Scientist: The target is bS6, a small ribosomal subunit protein from Mycoplasmatota, and the binder is a nanobody.

Target sequence: MSKYEIMMIVDPKADVKVAFDLLSEVFGKGVQKAEKLENNRLAYKIKKSEFGQYVLANVETEGSNISEFTRRTNIIKEVLKITCYQLR

Starting nanobody: QVQLQESGGGLVQAGGSLRLSCTTSGRGLYNAPMSWFRQAPGEEREFVGAIRWSDGRTDYADSVKGRFTISRDNAKNTFYLQMNSLKTEDTAVYYCAATYSDKIRSPSSYVYWGQGTQVTVSS

Structure prediction before any mutation:
């Protein structure tokens, strides 16, 4: 079990719920916190010029679940980008 | 896909009691606070109370504290709002909601909502 921080960018025209559904389906009890970032100024500071709905999640899980999560996001058109960082 | 479904609304006289239920479906909302909100006509959604799925801690709006109780049945994936000593100002559509955010009183932090159930308290 390791801790990860996941940032997801969801298509601005899509329902952000798709990101939360995917986190819940893959990580189950491993989801420690997840929230949509409401401030466009914060999104601007994090990433220049990218528009979208930003979801920040903290999960505690096995690396195989991270691989599965990445695979599923590549199939889901509404999820534009993810980044996953293992925390120390 | 996570879905929430409310039930138990209806018409009740002031001073009466009513119990609302919210059943979750899908993979489950582990560690997520579950909350009740209500909305009267022409008003914004108002926080009623919340229960943390993991440890059972509750939080209530001042307007309902002592009259309303939130509880859960983890085996049935259901949580409840017991409403006692109802007043006409409790008339509203009641919504259950879920979030993984610690901003439990803000409706904007919630992404999972039920369809709502009408509660009408007559004098």
């Amino acid at each position: 079990m390791s801790k990860y921080e996941i940032m997801m960018i969801v298509d601005p025209k899509a329902d952000v719920k798709v990101a939360f559904d995917l986190l819940s389906e893959v990580f189950g009890k491993g989801v420690q916190k997840a929230e949509k970032l409401e401030n466009n100024r914060l999104a601007y500071k994090i990433k220049k010029s990218e528009f979208g709905q930003y979801v920040l999640a903290n999960v505690e899980t096995e690396g195989s679940n991270i691989s599965e999560f990445t695979r599923r996001t590549n199939i889901i058109k509404e999820v534009l980008k993810i980044t996953c960082y293992q925390l120390r | 896909q996570v879905q929430l479904q409310e039930s138990g609304g209806g018409l009740v006289q002031a001073g009466g009691s009513l119990r609302l239920s919210c059943t979750t479906s899908g993979r489950g909302l582990y560690n997520a606070p579950m909350s009740w909100f209500r909305q009267a006509p022409g008003e914004e959604r108002e926080f009623v109370g919340a229960i943390r799925w993991s440890d059972g801690r509750t939080d209530y709006a001042d307007s309902v504290k002592g009259r309303f109780t939130i509880s859960r049945d983890n085996a049935k994936n259901t949580f409840y709002l017991q409403m006692n000593s109802l007043k006409t100002e409790d008339t509203a559509v009641y919504y259950c909601a879920a979030t993984y955010s610690d901003k439990i009183r803000s409706p904007s932090s919630y992404v999972y909502w039920g369809q709502g159930t009408q509660v009408t308290v007559s004098s």

Where is the site?

Colleague: It spans a target helix bearing K17, F20, D21 and S24, a loop around K29, and the strand from Q32 to K36. Numbering is sequential along each chain. All structures and binding effects here are computed and would need testing by experiment.

Scientist: What does Y100V/K103N/Y112L do? In CDR3, Y100 touches target S24, V31, K33 and A34, K103 grazes E35, and Y112 meets K17, F20 and D21.

Colleague: It is predicted to bind more weakly than the parent sequence, meaning the best design so far. No reliable pose emerges. Losing aromatic surface may matter, but the mutations are not separated.

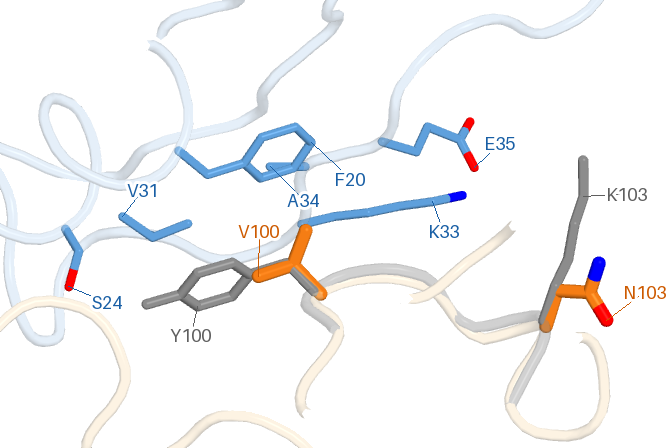
Y100V/K103N overlaid on the earlier pose near target F20, V31 and E35, with old side chains gray, new ones orange and target residues blue. The close-ups each come from a single predicted structure, whose polar contacts are dashed; a bond that most other predictions lack is treated as absent in the text.

Scientist: And Y30E in CDR1, where the tyrosine rests against target K29?

Colleague: Predicted affinity is about the same. Glutamate still lies against K29, suggesting the ring is dispensable, while binder S101 loses its hydrogen bond to target E35.

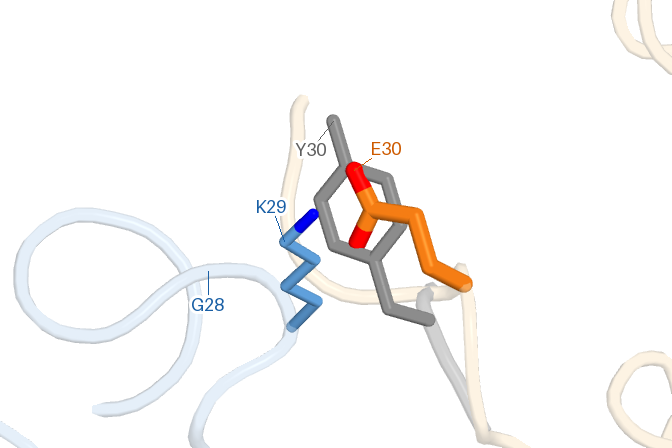
Y30E beside target G28 and K29.

Scientist: What about R27H? This CDR1 arginine only brushes target S24 and E25.

Colleague: It is expected to leave affinity much the same. Histidine settles against E25, apparently adding little.

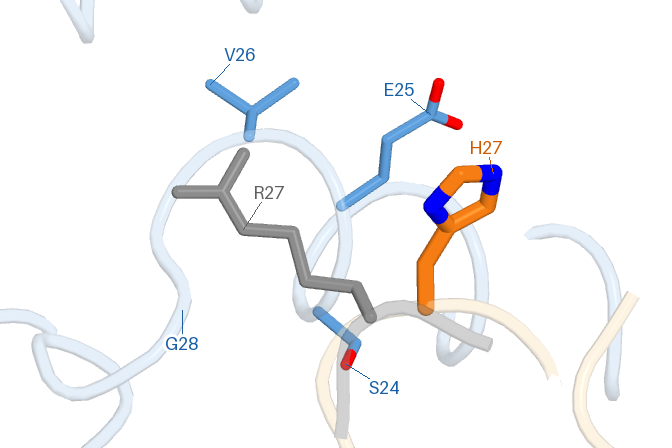
R27H near target S24 and E25.

Scientist: How does S101E fare? This CDR3 serine pairs backbones with target A34 and hydrogen-bonds to E35.

Colleague: That candidate is less likely to bind, by the model. Its placement is uncertain, but a longer, negative side chain could be repelled by E35.

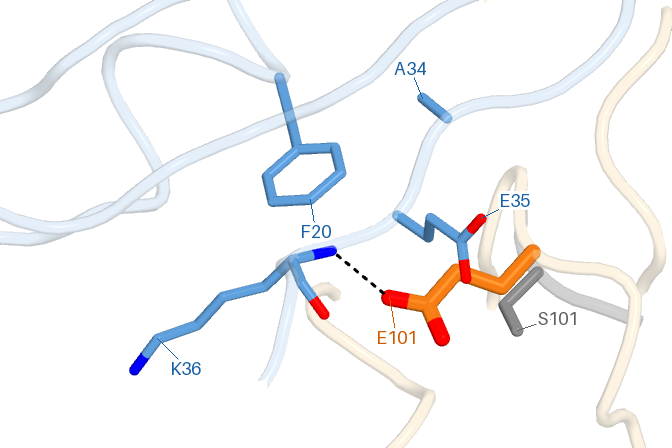
S101E beside target A34, E35 and K36.

Scientist: And R27N, changing that light touch on target S24 and E25?

Colleague: Predicted binding is essentially unchanged, though the pose is too uncertain to describe asparagine's contacts.

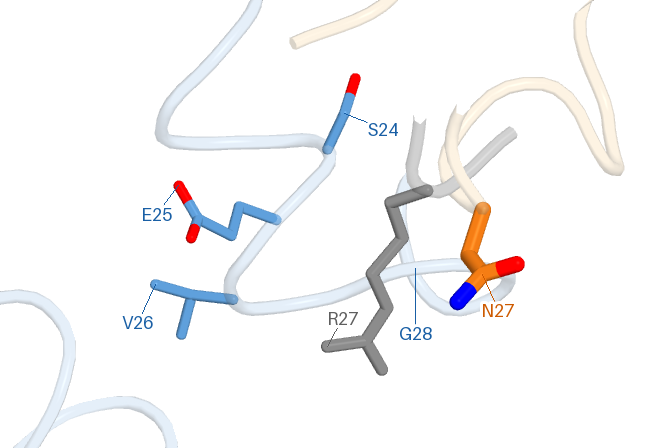
R27N near target S24 and E25.

Scientist: What of T99G/S106Y/P107A, at CDR3 positions with no stable target contact?

Colleague: Together they are expected to reduce affinity, with no dependable pose. Adding glycine and removing proline might loosen the loop, but contacts offer no explanation.

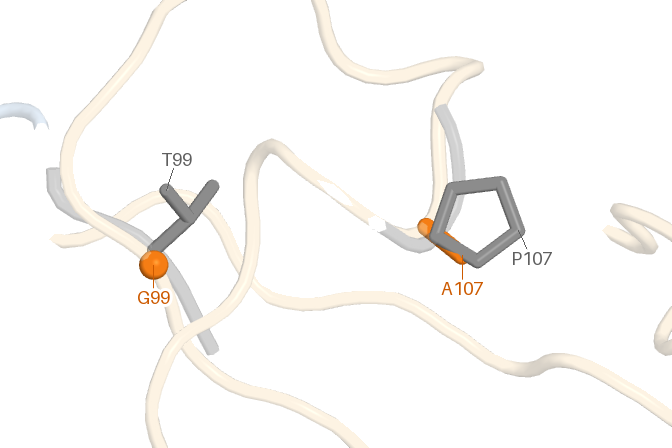
T99G/P107A overlaid on the earlier pose, with no target residue close enough to draw.

Scientist: What if Y30L replaces the ring against target K29?

Colleague: It is about as likely to bind, by the model. Leucine's contacts are unresolved, but again the ring seems unnecessary.

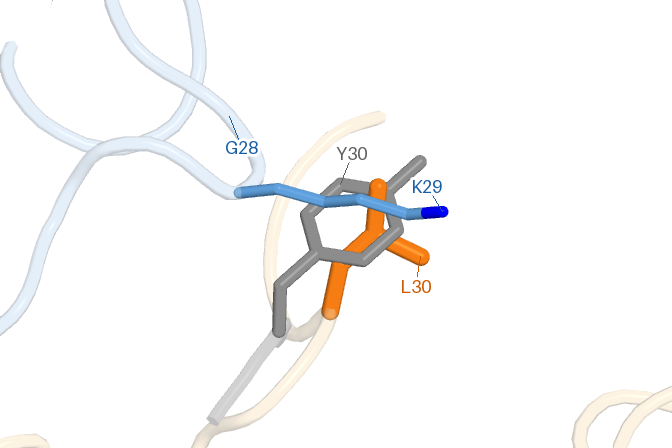
Y30L near target G28 and K29.

Scientist: And Y112R? The tyrosine lies against target K17 and F20, hydrogen-bonding to D21 and the helix backbone.

Colleague: This candidate is predicted to bind more weakly, so the starting nanobody remains the parent sequence. There is no trustworthy pose, but arginine probably replaces the ring poorly and brings positive charge near K17.

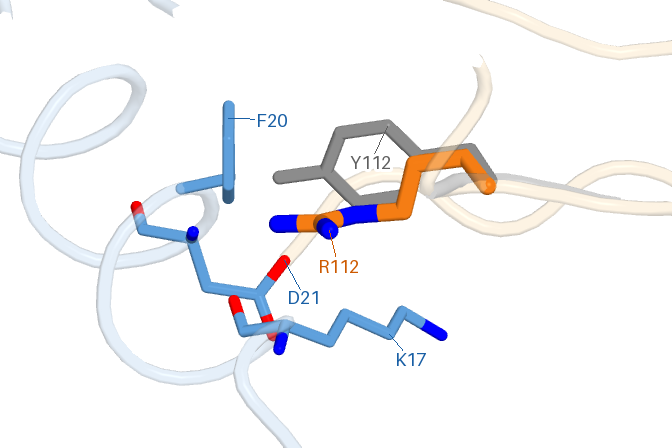
Y112R overlaid on the earlier pose beside target K17, F20 and D21.

Scientist: What does P33A do? That CDR1 proline makes no lasting target contact.

Colleague: It is expected to enhance affinity and joins the parent sequence. Alanine makes no lasting contact either, but binder Q1 now touches target D21, and Y112 loses a hydrogen bond to target F20's backbone. The effect looks indirect, perhaps from relaxing proline's backbone constraint.

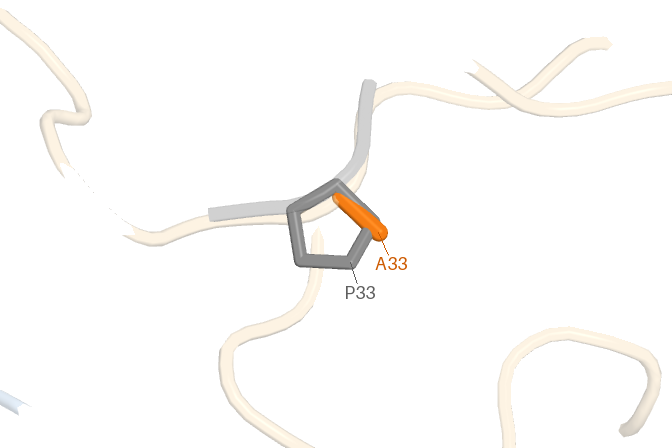
P33A, with no target residue close enough to draw.

Scientist: And Y100W? Here the tyrosine lies against target V31, K33 and A34, pairing backbones with A34.

Colleague: It is predicted to bind far more tightly, so the parent sequence now carries P33A/Y100W. Tryptophan keeps those neighbours and also covers target F20 and S24. Its larger ring system plausibly fills the space between helix and strand, burying more nonpolar surface. Meanwhile, binder N31 gains contact with target Q32, and binder G28 loses a backbone hydrogen bond to S24.

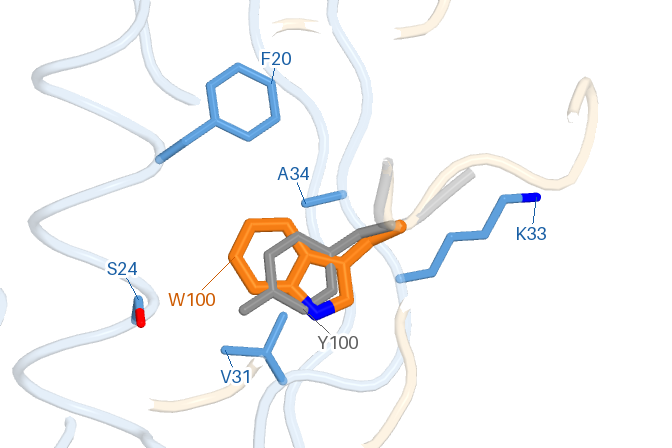
Y100W among target F20, S24, V31, K33 and A34.

Scientist: What about R27N on this background? Arginine now hydrogen-bonds through its backbone to target S24, and also to E25's backbone.

Colleague: Expected affinity hardly changes. Asparagine keeps only the S24 bond, and binder Q1 leaves target D21, so neither lost contact seems important.

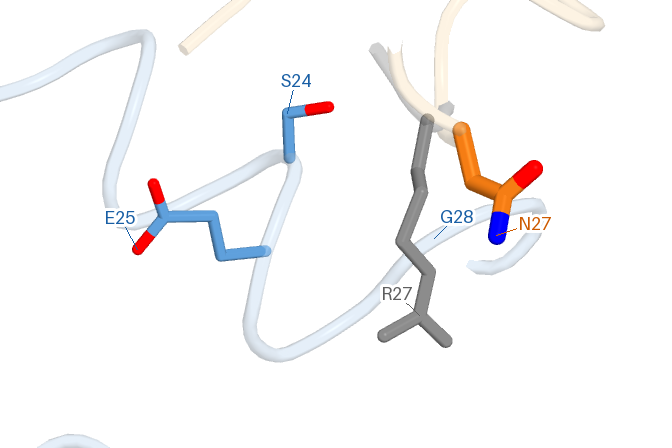
R27N beside target S24, E25 and G28.

Scientist: And R57S/W100Y/P107R? W100 spans the target's helix and strand, while R57 in CDR2 and P107 lack stable contacts.

Colleague: This candidate is predicted to bind far more weakly. Tyrosine does not pack against target F20 and S24, and the other new residues stay uninvolved. Binder R27 and N31 also lose their contacts with target S24 and Q32, respectively. The smaller ring is the likely cause, given the effect of Y100W alone.

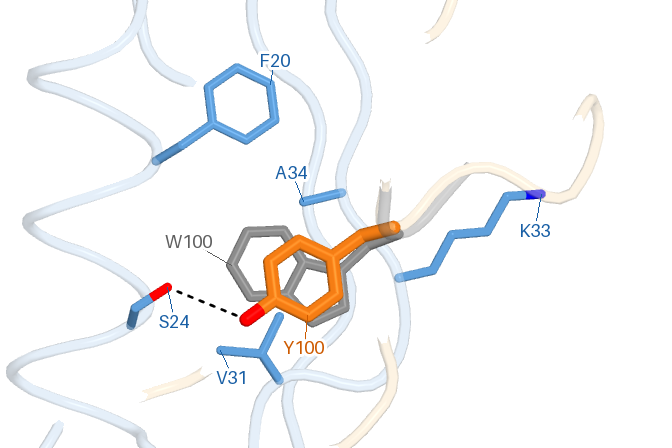
W100Y among target F20, S24, V31, K33 and A34.

Scientist: How about G28L/W100Y/S106Y? Binder G28 skims target S24, G28, K29 and V31, W100 bridges helix and strand, and S106 has no regular partner.

Colleague: It is far less likely to bind, by the model, and has no clear pose. Losing tryptophan could suffice, so the other mutations cannot be judged.

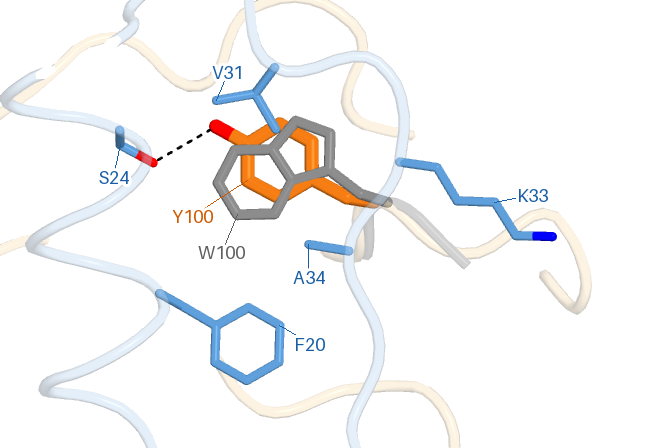
W100Y near target F20, V31 and A34.

Scientist: And G28S/D102R/Y112F? Binder G28 skims the target loop, D102 forms a salt bridge with target K33, and Y112 holds K17, F20 and D21.

Colleague: These are expected to reduce affinity greatly. The nanobody sits differently, with F112 on target L37, N39 and Y54, S28 grazing target E5 and L56, and R102 unpartnered. Reversing the charge and removing tyrosine's hydroxyl may undermine the original arrangement.

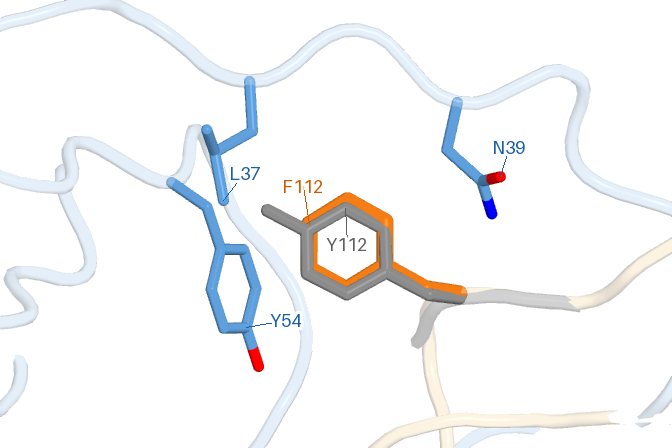
Y112F near target L37, N39 and Y54, with the old binder overlaid on the new pose.

Scientist: What does R27T do, given arginine's hydrogen bonds to target S24 and E25?

Colleague: It is predicted to bind about as tightly. Threonine retains the S24 bond, which uses the binder's backbone and presumably needs no particular side chain.

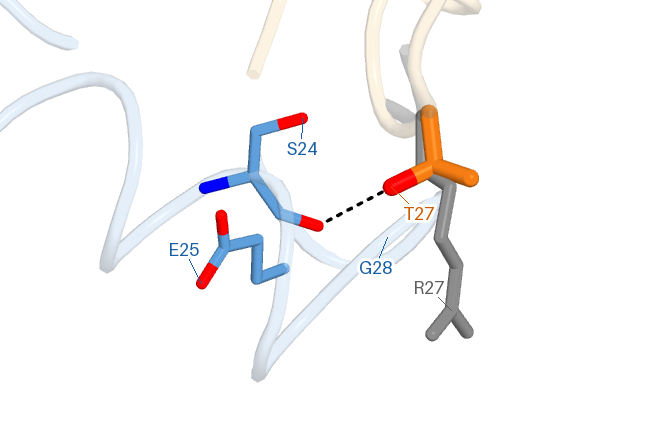
R27T beside target S24, E25 and G28.

Scientist: And D102G, at the salt bridge to target K33?

Colleague: That mutation is expected to reduce affinity. Glycine scarcely reaches K33, suggesting the charge pair matters, though added loop flexibility could contribute.

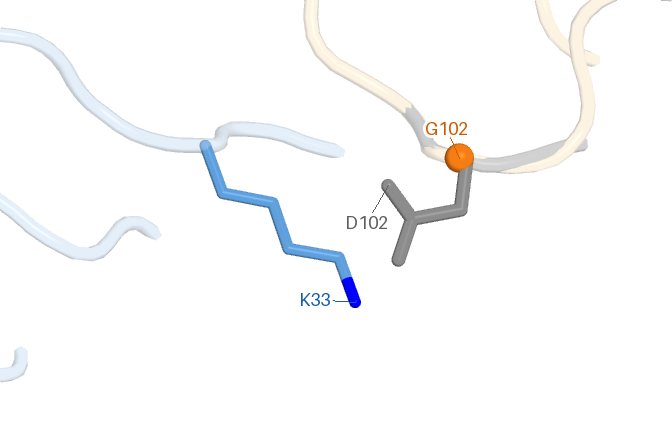
D102G beside target K33.

Scientist: What about K103E? This CDR3 lysine sits near target R41, another positive charge.

Colleague: Predicted affinity stays level, and the parent sequence keeps lysine. Glutamate finds no stable partner, so removing the apparent repulsion seems to gain little.

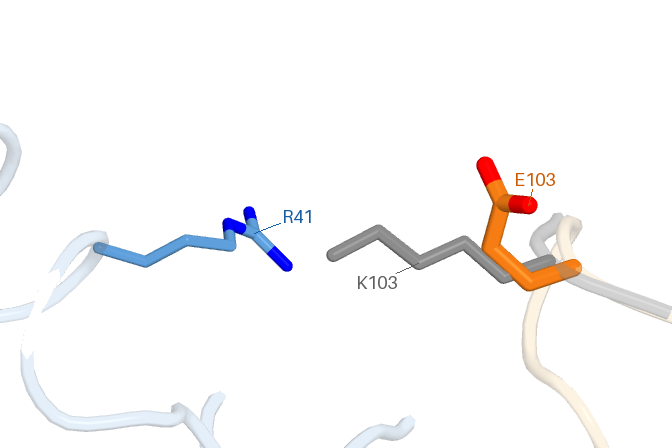
K103E near target R41.

Scientist: How does G28R/W100L/Y112T fare? Binder G28 brushes the target loop, W100 spans helix and strand, and Y112 meets target K17, F20 and D21.

Colleague: It is predicted to bind far more weakly, with no reliable pose. Replacing two aromatic side chains probably sacrifices much packing, and arginine might crowd the loop, but the individual effects are unknown.

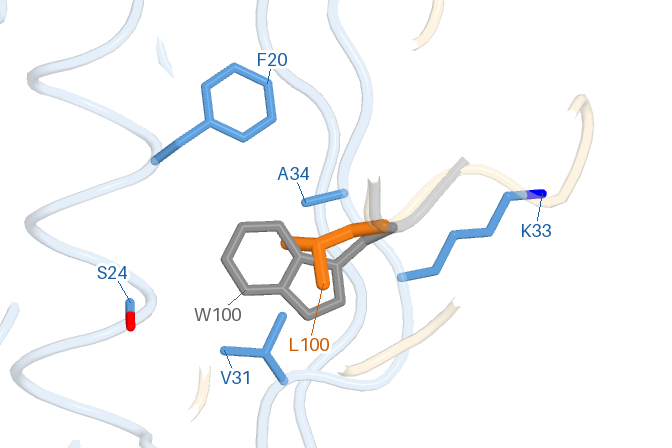
W100L overlaid on the earlier pose among target F20, S24, V31, K33 and A34.

Scientist: And R27N/Y30D/V111F? R27 bonds to target S24 and E25, Y30 rests on K29, and V111 in CDR3 touches F20.

Colleague: This candidate is predicted to bind more tightly and becomes the parent sequence. F111 reaches target V16 and K36 as well as F20, D30 stays against K29, and N27 only brushes target S24 and G28. Phenylalanine's broader packing is a plausible reason, since single mutations at 27 and 30 change little, but neither V111F nor Y30D is tested alone.

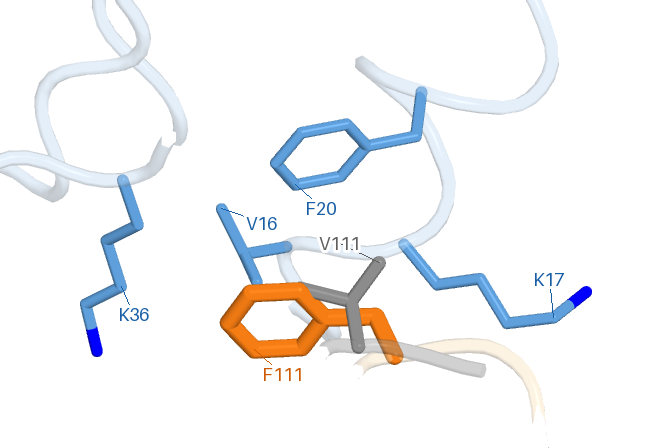
V111F beside target V16, K17, F20 and K36.

Scientist: Which design is best overall?

Colleague: The one carrying R27N/Y30D/P33A/Y100W/V111F, which is predicted to bind far more tightly than the starting nanobody.

Final nanobody: QVQLQESGGGLVQAGGSLRLSCTTSGNGLDNAAMSWFRQAPGEEREFVGAIRWSDGRTDYADSVKGRFTISRDNAKNTFYLQMNSLKTEDTAVYYCAATWSDKIRSPSSYFYWGQGTQVTVSS

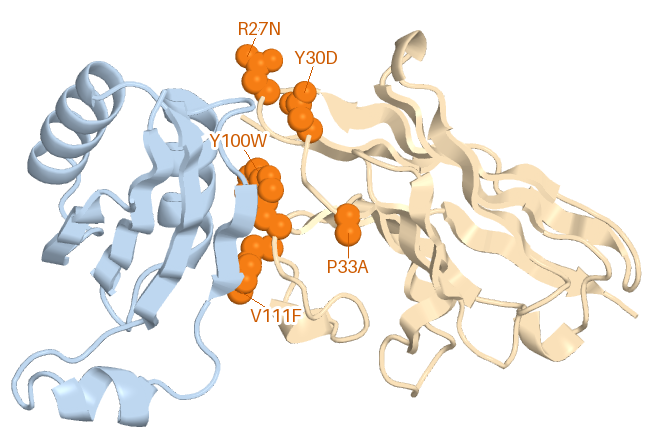
The final complex, with the target pale blue, the binder pale orange and side chains that differ from the start as orange spheres.

Scientist: So what does this target want from a binder?

Colleague: The predictions favor aromatic CDR3 side chains around target F20: tryptophan at 100 bridging helix and strand, tyrosine at 112 bonding to target D21, and possibly phenylalanine at 111. Along the strand, they favor serine at 101, paired with target A34 and E35, and aspartate at 102 facing target K33. In CDR1, binder N31 bonds to the target loop's backbone, alanine is preferred to proline at 33, and positions 27 and 30 tolerate variety. They disfavor shrinking the side chain at 100, placing glutamate at 101, removing the acid at 102 and replacing tyrosine at 112.